Fitting a helical minibinder to methyltransferase tdiE

This site on methyltransferase tdiE from Colletotrichum mixes aromatic and aliphatic side chains with charged and polar ones, across both strands and helices. A binder has to cover the oily surface while finding partners for the polar groups it shields from water.

Target sequence: MEGSFANPAAIIRKAYKALEPGGWFEAGGFVLPLGCDDGTLVEGSPLRQWQELMVEAGNKIGRSIESPAKYTKAMEDAGFVDITVKKYIWPLNSWPKDQKLKEIGKWHNVNLNLGLEALSLALFTRALDWTQEEVLALCAGVRNDLKNKNTHAYWNVQVTYARRPETATDEDADSTPAIL

The starting binder had 66 residues, forming two helices joined by a loop: DRRRRLLEQLRELVELFRELKRAVRKVPPYEDDDGKDDREDAIEFRFLLRMLRFILRLLLEALADI

Modelled complex:
């Protein structure tokens, strides 16, 4: 688990020093909660419950949702330039009619199904004191919701990238690459 | 059992990882942006690849615990 670090600013400063001048750094994350524009992600569904538990567990272990302003500020303070925020929509399955969204939804659905139990066990038993049996029962319901193309749910995804400026002599240069 | 499921999930994930890694290597760098849609796709694919690497790590850690 990458998550021994609770301080994004410290990670970003470390990445800056590890890059060669002109090098790029890139960080991405999910923006919670799940989005749904038409009410098909109903209250009380296993998927909605799961997402709410993910937020609760993350808060208890000191991991919060990253925001563009939070990353942007930290990158500016570290000395990064050309800071850019890109936003994407990741459907939880292939429910969209748009072919690009449908394709990313297919990949995202496979990824979610592969990681669902391991991620949920790691977080819910440690942070929320759930039993393994409780977690697996919830995951069974979540798997059914992930198959349901009538649930028009999605994550908002943000990727922020920035560049260490080209320099002559005044900046600390570190030839060791770092990617987070 | 749980071990068998984890090993099967790991095998499936490794196959997906190899496929996506090959696709990502074909895209241009940040600074050469003649095709903005291709650049946007590359950024999105790299994040997907990082998520697959994260899931791989989770599966390996879970397997080590049993």
């Amino acid at each position: 688990m990458e998550g021994s670090f609770a301080n994004p600013a410290a990670i970003i400063r470390k990445a800056y020093k590890a890059l060669e001048p002109g090098g790029w750094f890139e960080a991405g994350g999910f923006v919670l909660p799940l989005g749904c524009d038409d009410g098909t992600l109903v209250e009380g569904s296993p998927l909605r419950q799961w997402q709410e538990l993910m937020v609760e567990a993350g808060n208890k272990i000191g991991r919060s949702i990253e925001s563009p302003a939070k990353y942007t500020k930290a990158m500016e303070d570290a000395g990064f330039v050309d800071i850019t925020v890109k936003k994407y929509i990741w459907p939880l399955n292939s429910w969209p009619k748009d072919q690009k969204l449908k394709e990313i939804g297919k990949w995202h659905n496979v990824n979610l199904n592969l990681g669902l139990e391991a991620l949920s066990l790691a977080l819910f038993t440690r942070a929320l004191d759930w039993t393994q049996e409780e977690v697996l029962a919830l995951c069974a319901g979540v798997r059914n919701d992930l198959k349901n193309k009538n649930t028009h749910a999605y994550w908002n995804v943000q990727v922020t990238y920035a560049r260490r400026p080209e320099t002559a002599t005044d900046e600390d240069a570190d030839s060791t690459p770092a990617i987070l | 059992d749980r071990r068998r499921r984890l090993l099967e999930q790991l095998r499936e994930l490794v196959e997906l990882f190899r496929e996506l890694k090959r696709a990502v290597r074909k895209v241009p760098p940040y600074e050469d942006d003649d095709g903005k849609d291709d650049r946007e796709d590359a950024i999105e694919f790299r994040f997907l690849l990082r998520m697959l690497r994260f899931i791989l790590r989770l599966l390996l850690e879970a397997l080590a615990d049993i």

All structures and binding outcomes here were computed, and none came from an assay. Each step mutated the parent, meaning the best design so far.

The first step, R39N, replaced a helix 2 arginine that grazed target Y161. No effect on affinity was expected. The asparagine made no lasting contact, suggesting that the arginine had contributed little. The parent was kept.

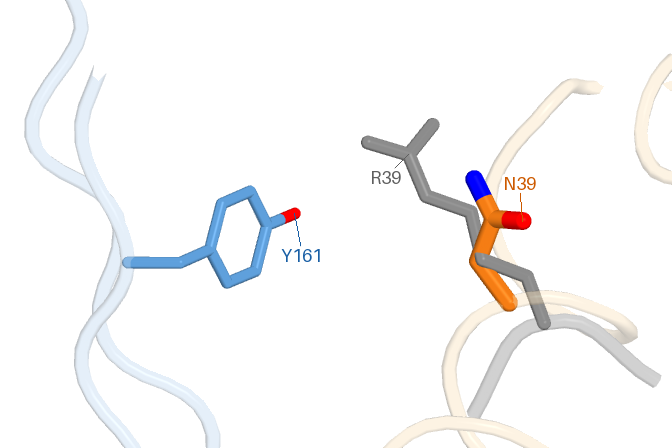
R39N is shown near target Y161, with the old side chain gray, the new one orange and target residues blue. Each close-up shows one of several predicted models, with close polar atoms joined by dashes; a bond that most other predictions lack is treated as absent in the text.

L16M altered a helix 1 leucine resting on target W107 and V110. In predicted binding, the variant was unchanged. Methionine covered the same pair, apparently an adequate hydrophobic substitute, although some contacts elsewhere lapsed. It was not adopted.

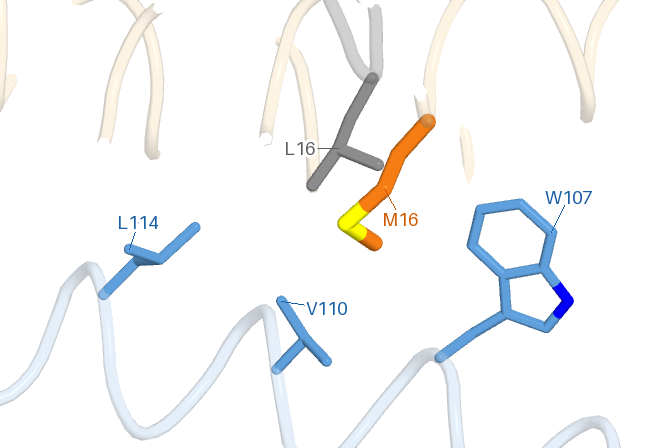
L16M is shown with target W107, V110 and L114.

E31S/E44H changed a loop glutamate with no steady contact and a helix 2 glutamate that lay against target Y88 and W90, hydrogen bonding to the latter. The pair yielded a looser predicted binder and was dropped. The model could not place it reliably. Position 44 was the likelier cause, though neither mutation was tested alone.

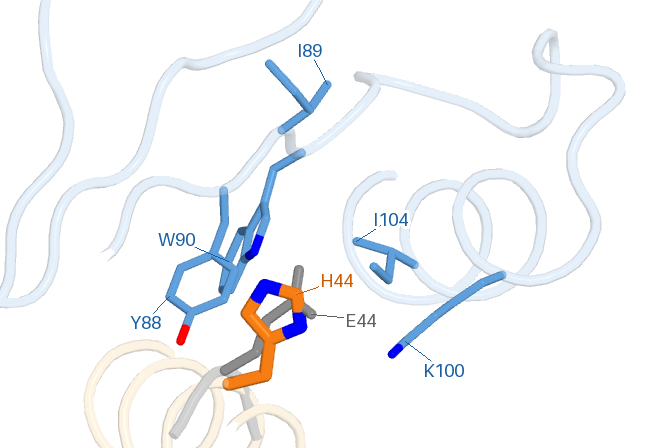
E44H is shown with target Y88, I89, W90, K100 and I104.

E44I/R57M replaced that same partner of target W90, along with a helix 2 arginine lacking steady contacts. The modelled complex was likely looser than the parent's, and the parent stayed. Again no dependable pose emerged. Isoleucine's side chain cannot hydrogen bond, so it may have left the target's indole NH unsatisfied.

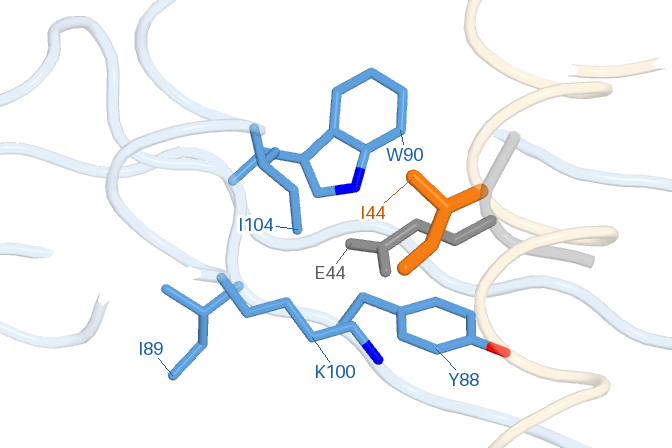
E44I is shown with target Y88, I89, W90, K100 and I104.

F47M/L58V changed two helix 2 residues. The phenylalanine covered target G28, G29, F30, W90, V157 and V159, and the leucine met target A118 and L119. Predicted affinity held steady. Both replacements kept those partners, suggesting some tolerance for different hydrophobic shapes. Neither was retained.

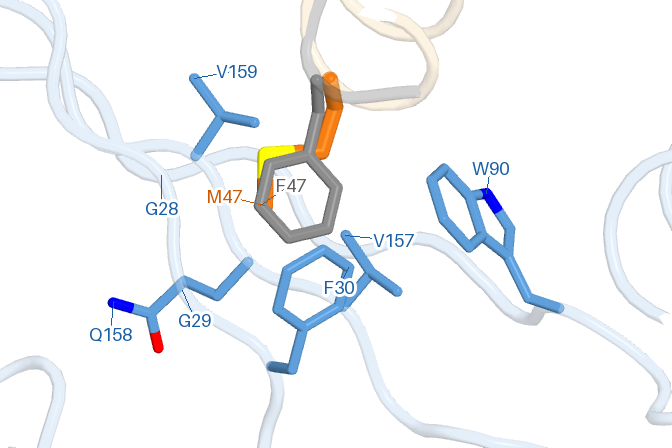
F47M is shown with target G28, G29, F30, W90, V157, Q158 and V159.

Y30E replaced a loop tyrosine that hydrogen bonded to target E26. No effect on affinity was predicted, and the parent stood. The glutamate found no stable partner, but binder K36, D38 and I43 gained contacts with target W24, Y161 and K86, respectively, perhaps compensating.

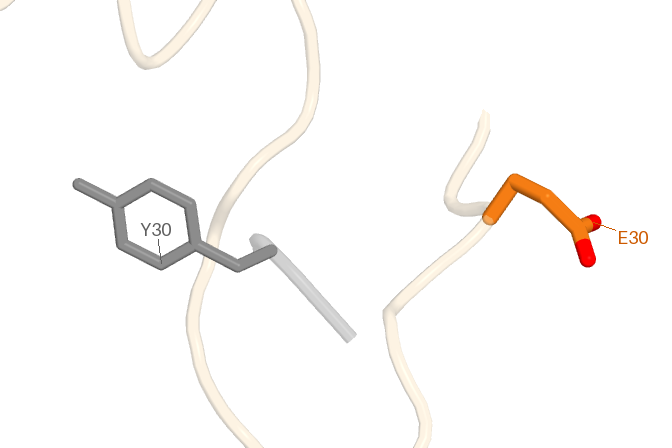
Y30E is shown with the old binder laid onto the new pose.

L13Q altered a helix 1 leucine lying against target L114. Predicted binding improved, and the variant became the parent. Glutamine kept that contact and added a hydrogen bond to target N111, which binder I55 now also touched. Its methylene groups probably preserved the packing while its amide satisfied a polar neighbor.

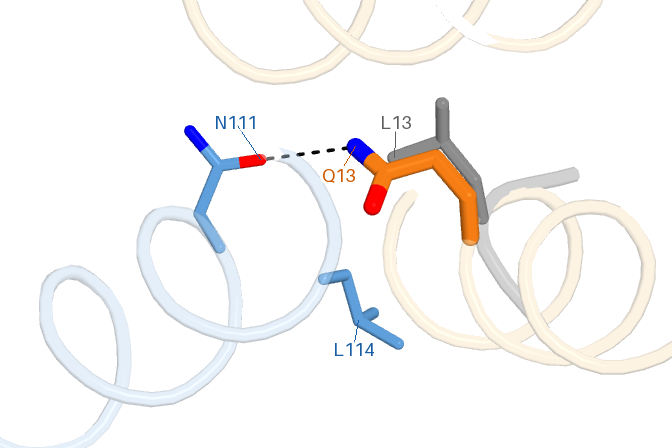
L13Q is shown with target N111 and L114.

R2I/R50I replaced a helix 1 arginine that brushed target Q132 and a helix 2 arginine that formed a salt bridge with target E26. It yielded a far looser predicted binder, with no reliable pose, and was discarded. Losing the salt bridge was a plausible cause, although the two mutations were not separated.

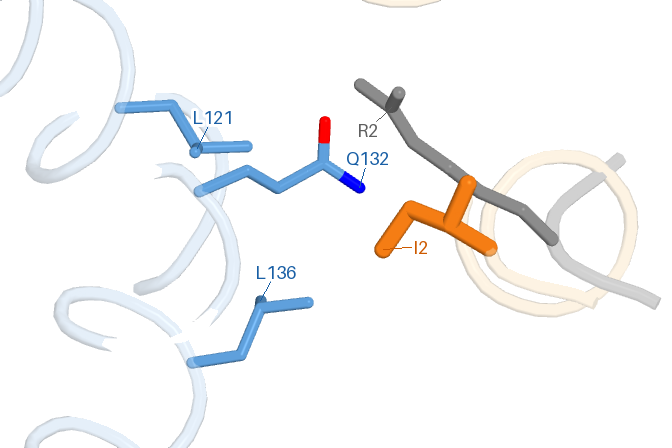
R2I is shown with target L121, Q132 and L136.

E44Q/L52A changed the glutamate beside target Y88 and W90 and a helix 2 leucine against target N111. The modelled complex was likely tighter than the parent's, and both mutations were carried forward. Glutamine still touched Y88 and hydrogen bonded to W90, while alanine scarcely reached N111. Binder L16 and F45 gained contacts with target L114 and W107, respectively. The charge at 44 thus seemed dispensable, and glutamine may have preserved a bonding geometry that histidine and isoleucine could not. Either mutation could have supplied the gain.

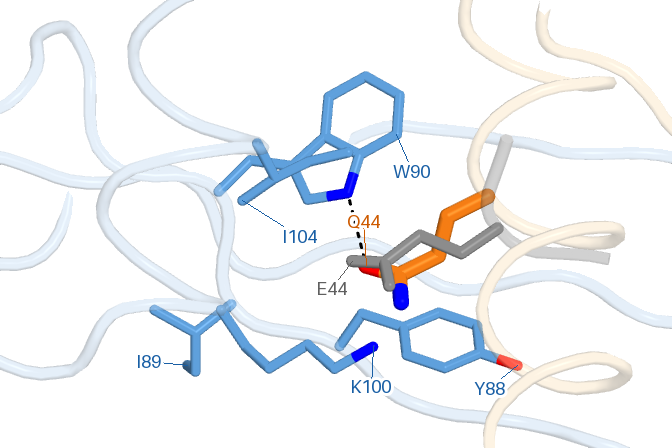
E44Q is shown with target Y88, I89, W90, K100 and I104.

L59I altered a helix 2 leucine touching target A118. Computed affinity held steady, and leucine stayed. Isoleucine only skimmed target L114 and A118, but its equal bulk apparently sufficed.

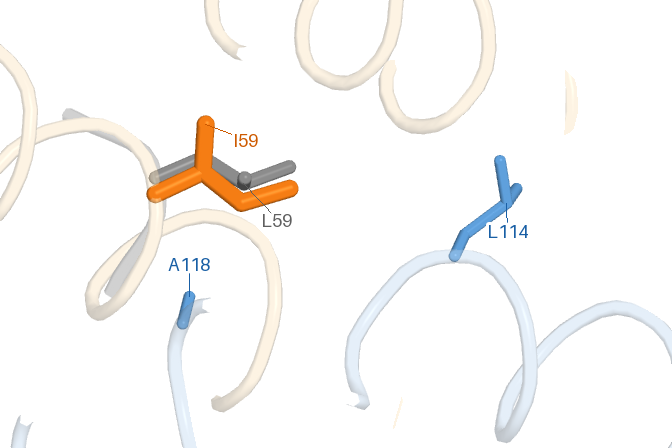
L59I is shown with target L114 and A118.

V27Q/F47W changed a loop valine without steady contacts and the phenylalanine over the target patch around G28 and W90. The predicted effect on affinity was beneficial, making this the parent. Tryptophan lay against target A27, G28, W90 and V159 and hydrogen bonded to E26, while binder M51 gained contacts with target H108 and N111. An indole offers both a broad face and an NH donor, which could suit this partly polar patch. Binder Q27 made no steady contact, but an indirect contribution could not be excluded.

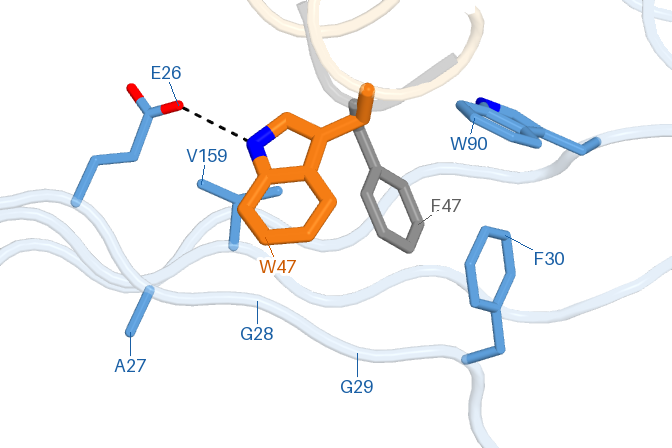
F47W is shown with target E26, A27, G28, G29, F30, W90 and V159.

A23L/E31K altered a helix 1 alanine against target W107 and a loop glutamate now against target W24. In predicted binding, the variant was unchanged, and it was set aside. Both contacts persisted, and lysine added a salt bridge to target E166. Such pairs often gain little when water competes for them, which may have applied here.

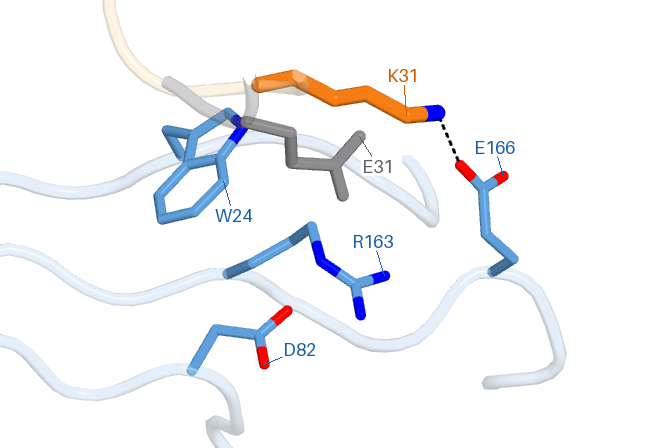
E31K is shown with target W24, D82, R163 and E166.

R39K/L59A changed the arginine grazing target Y161 and the leucine now lightly touching target L114 and A118. It yielded a much looser predicted binder and was rejected. Lysine had no steady partner, alanine met target L114, and contacts shifted along both helices, with binder L48 losing a backbone hydrogen bond to target N111. Since R39N and L59I had been tolerated, lost bulk at 59 was the likelier cause, though its light contacts hardly explained so large an effect.

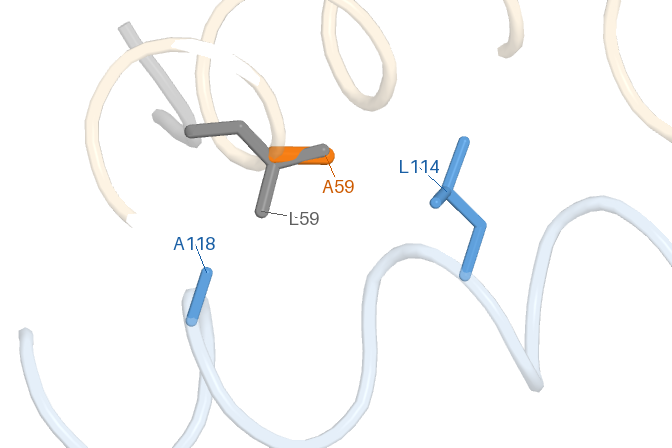
L59A is shown with target L114 and A118.

L16H/Y30W replaced the leucine touching target W107, V110, N111 and L114, and the tyrosine that met target W24 and Y161 and bonded to E26. The modelled complex was likely no tighter or looser, so the parent remained. Histidine kept W107 and V110 and hydrogen bonded to N111, while tryptophan kept the aromatic contacts but lost the bond to E26. Gain and loss may have cancelled.

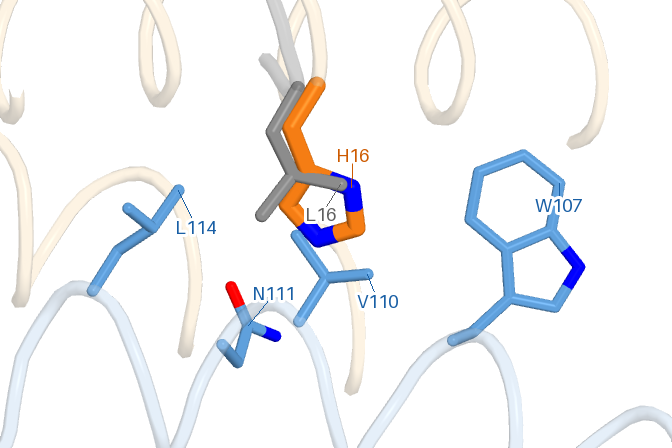
L16H is shown with target W107, V110, N111 and L114.

I55A shortened a helix 2 isoleucine seated on target N111 and G115. Predicted affinity declined sharply, and isoleucine was kept. Alanine touched target L114 instead, while binder L16 lost target N111 and binder M51 lost target H108. Glycine leaves a hollow on a helix surface, and alanine was probably too small to fill the one at G115.

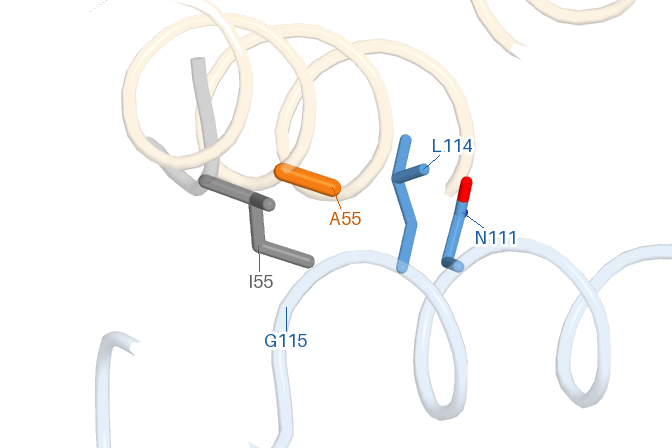
I55A is shown with target N111, L114 and G115.

I55V/L59Y changed that same isoleucine over target N111 and G115, and the leucine skimming target L114 and A118. The predicted effect was strongly detrimental, and the parent stood. Valine touched target N111, L114 and G115, and tyrosine met L114, but binder M51 lost target H108 and N111. A smaller side chain at 55, a larger one at 59, or both may have unseated helix 2.

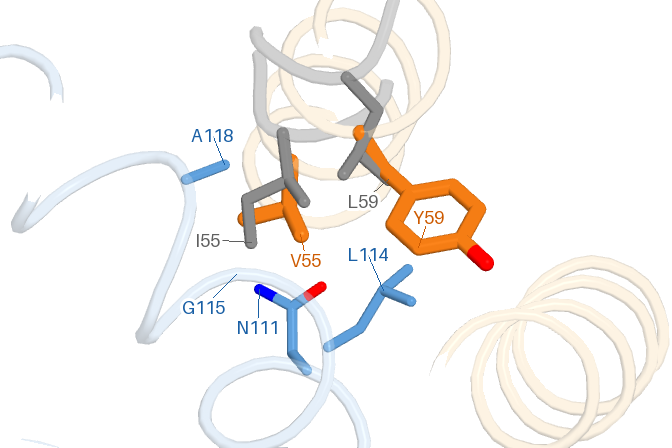
I55V/L59Y is shown with target N111, L114, G115 and A118.

The best design overall carried L13Q/V27Q/E44Q/F47W/L52A. It was predicted to bind far better than the start, with a confidently modelled interface.

Final sequence: DRRRRLLEQLREQVELFRELKRAVRKQPPYEDDDGKDDREDAIQFRWLLRMARFILRLLLEALADI

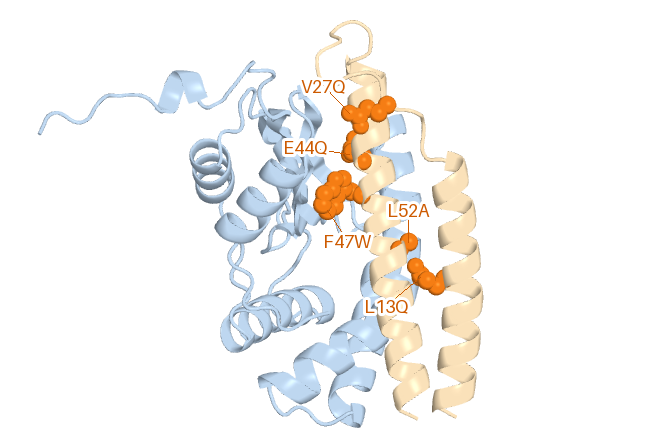
The final complex is shown with the target pale blue, the binder pale orange and side chains that differ from the start as orange spheres.

The predictions favored a hydrophobic face on helix 2 with well-placed polar groups. Binder W47 covered the target strands and bonded to target E26, L48 and M51 lay against target H108, and I55 sat over target G115. On helix 1, positions 16, 20 and 23 offered nonpolar surface to target W107, although 16 also accepted histidine.

Among polar residues, the favored design had glutamine at 13 for target N111, glutamine at 44 for target W90 (introduced with alanine at 52), and salt bridges from binder R5, E40, D41 and R46 to target E117, K86, K100 and E26, respectively. The clearest change to avoid was alanine at 55. On the less certain evidence of paired mutations, the predictions also favored keeping arginine at 50, holding 59 to about the size of leucine, and avoiding histidine or isoleucine at 44.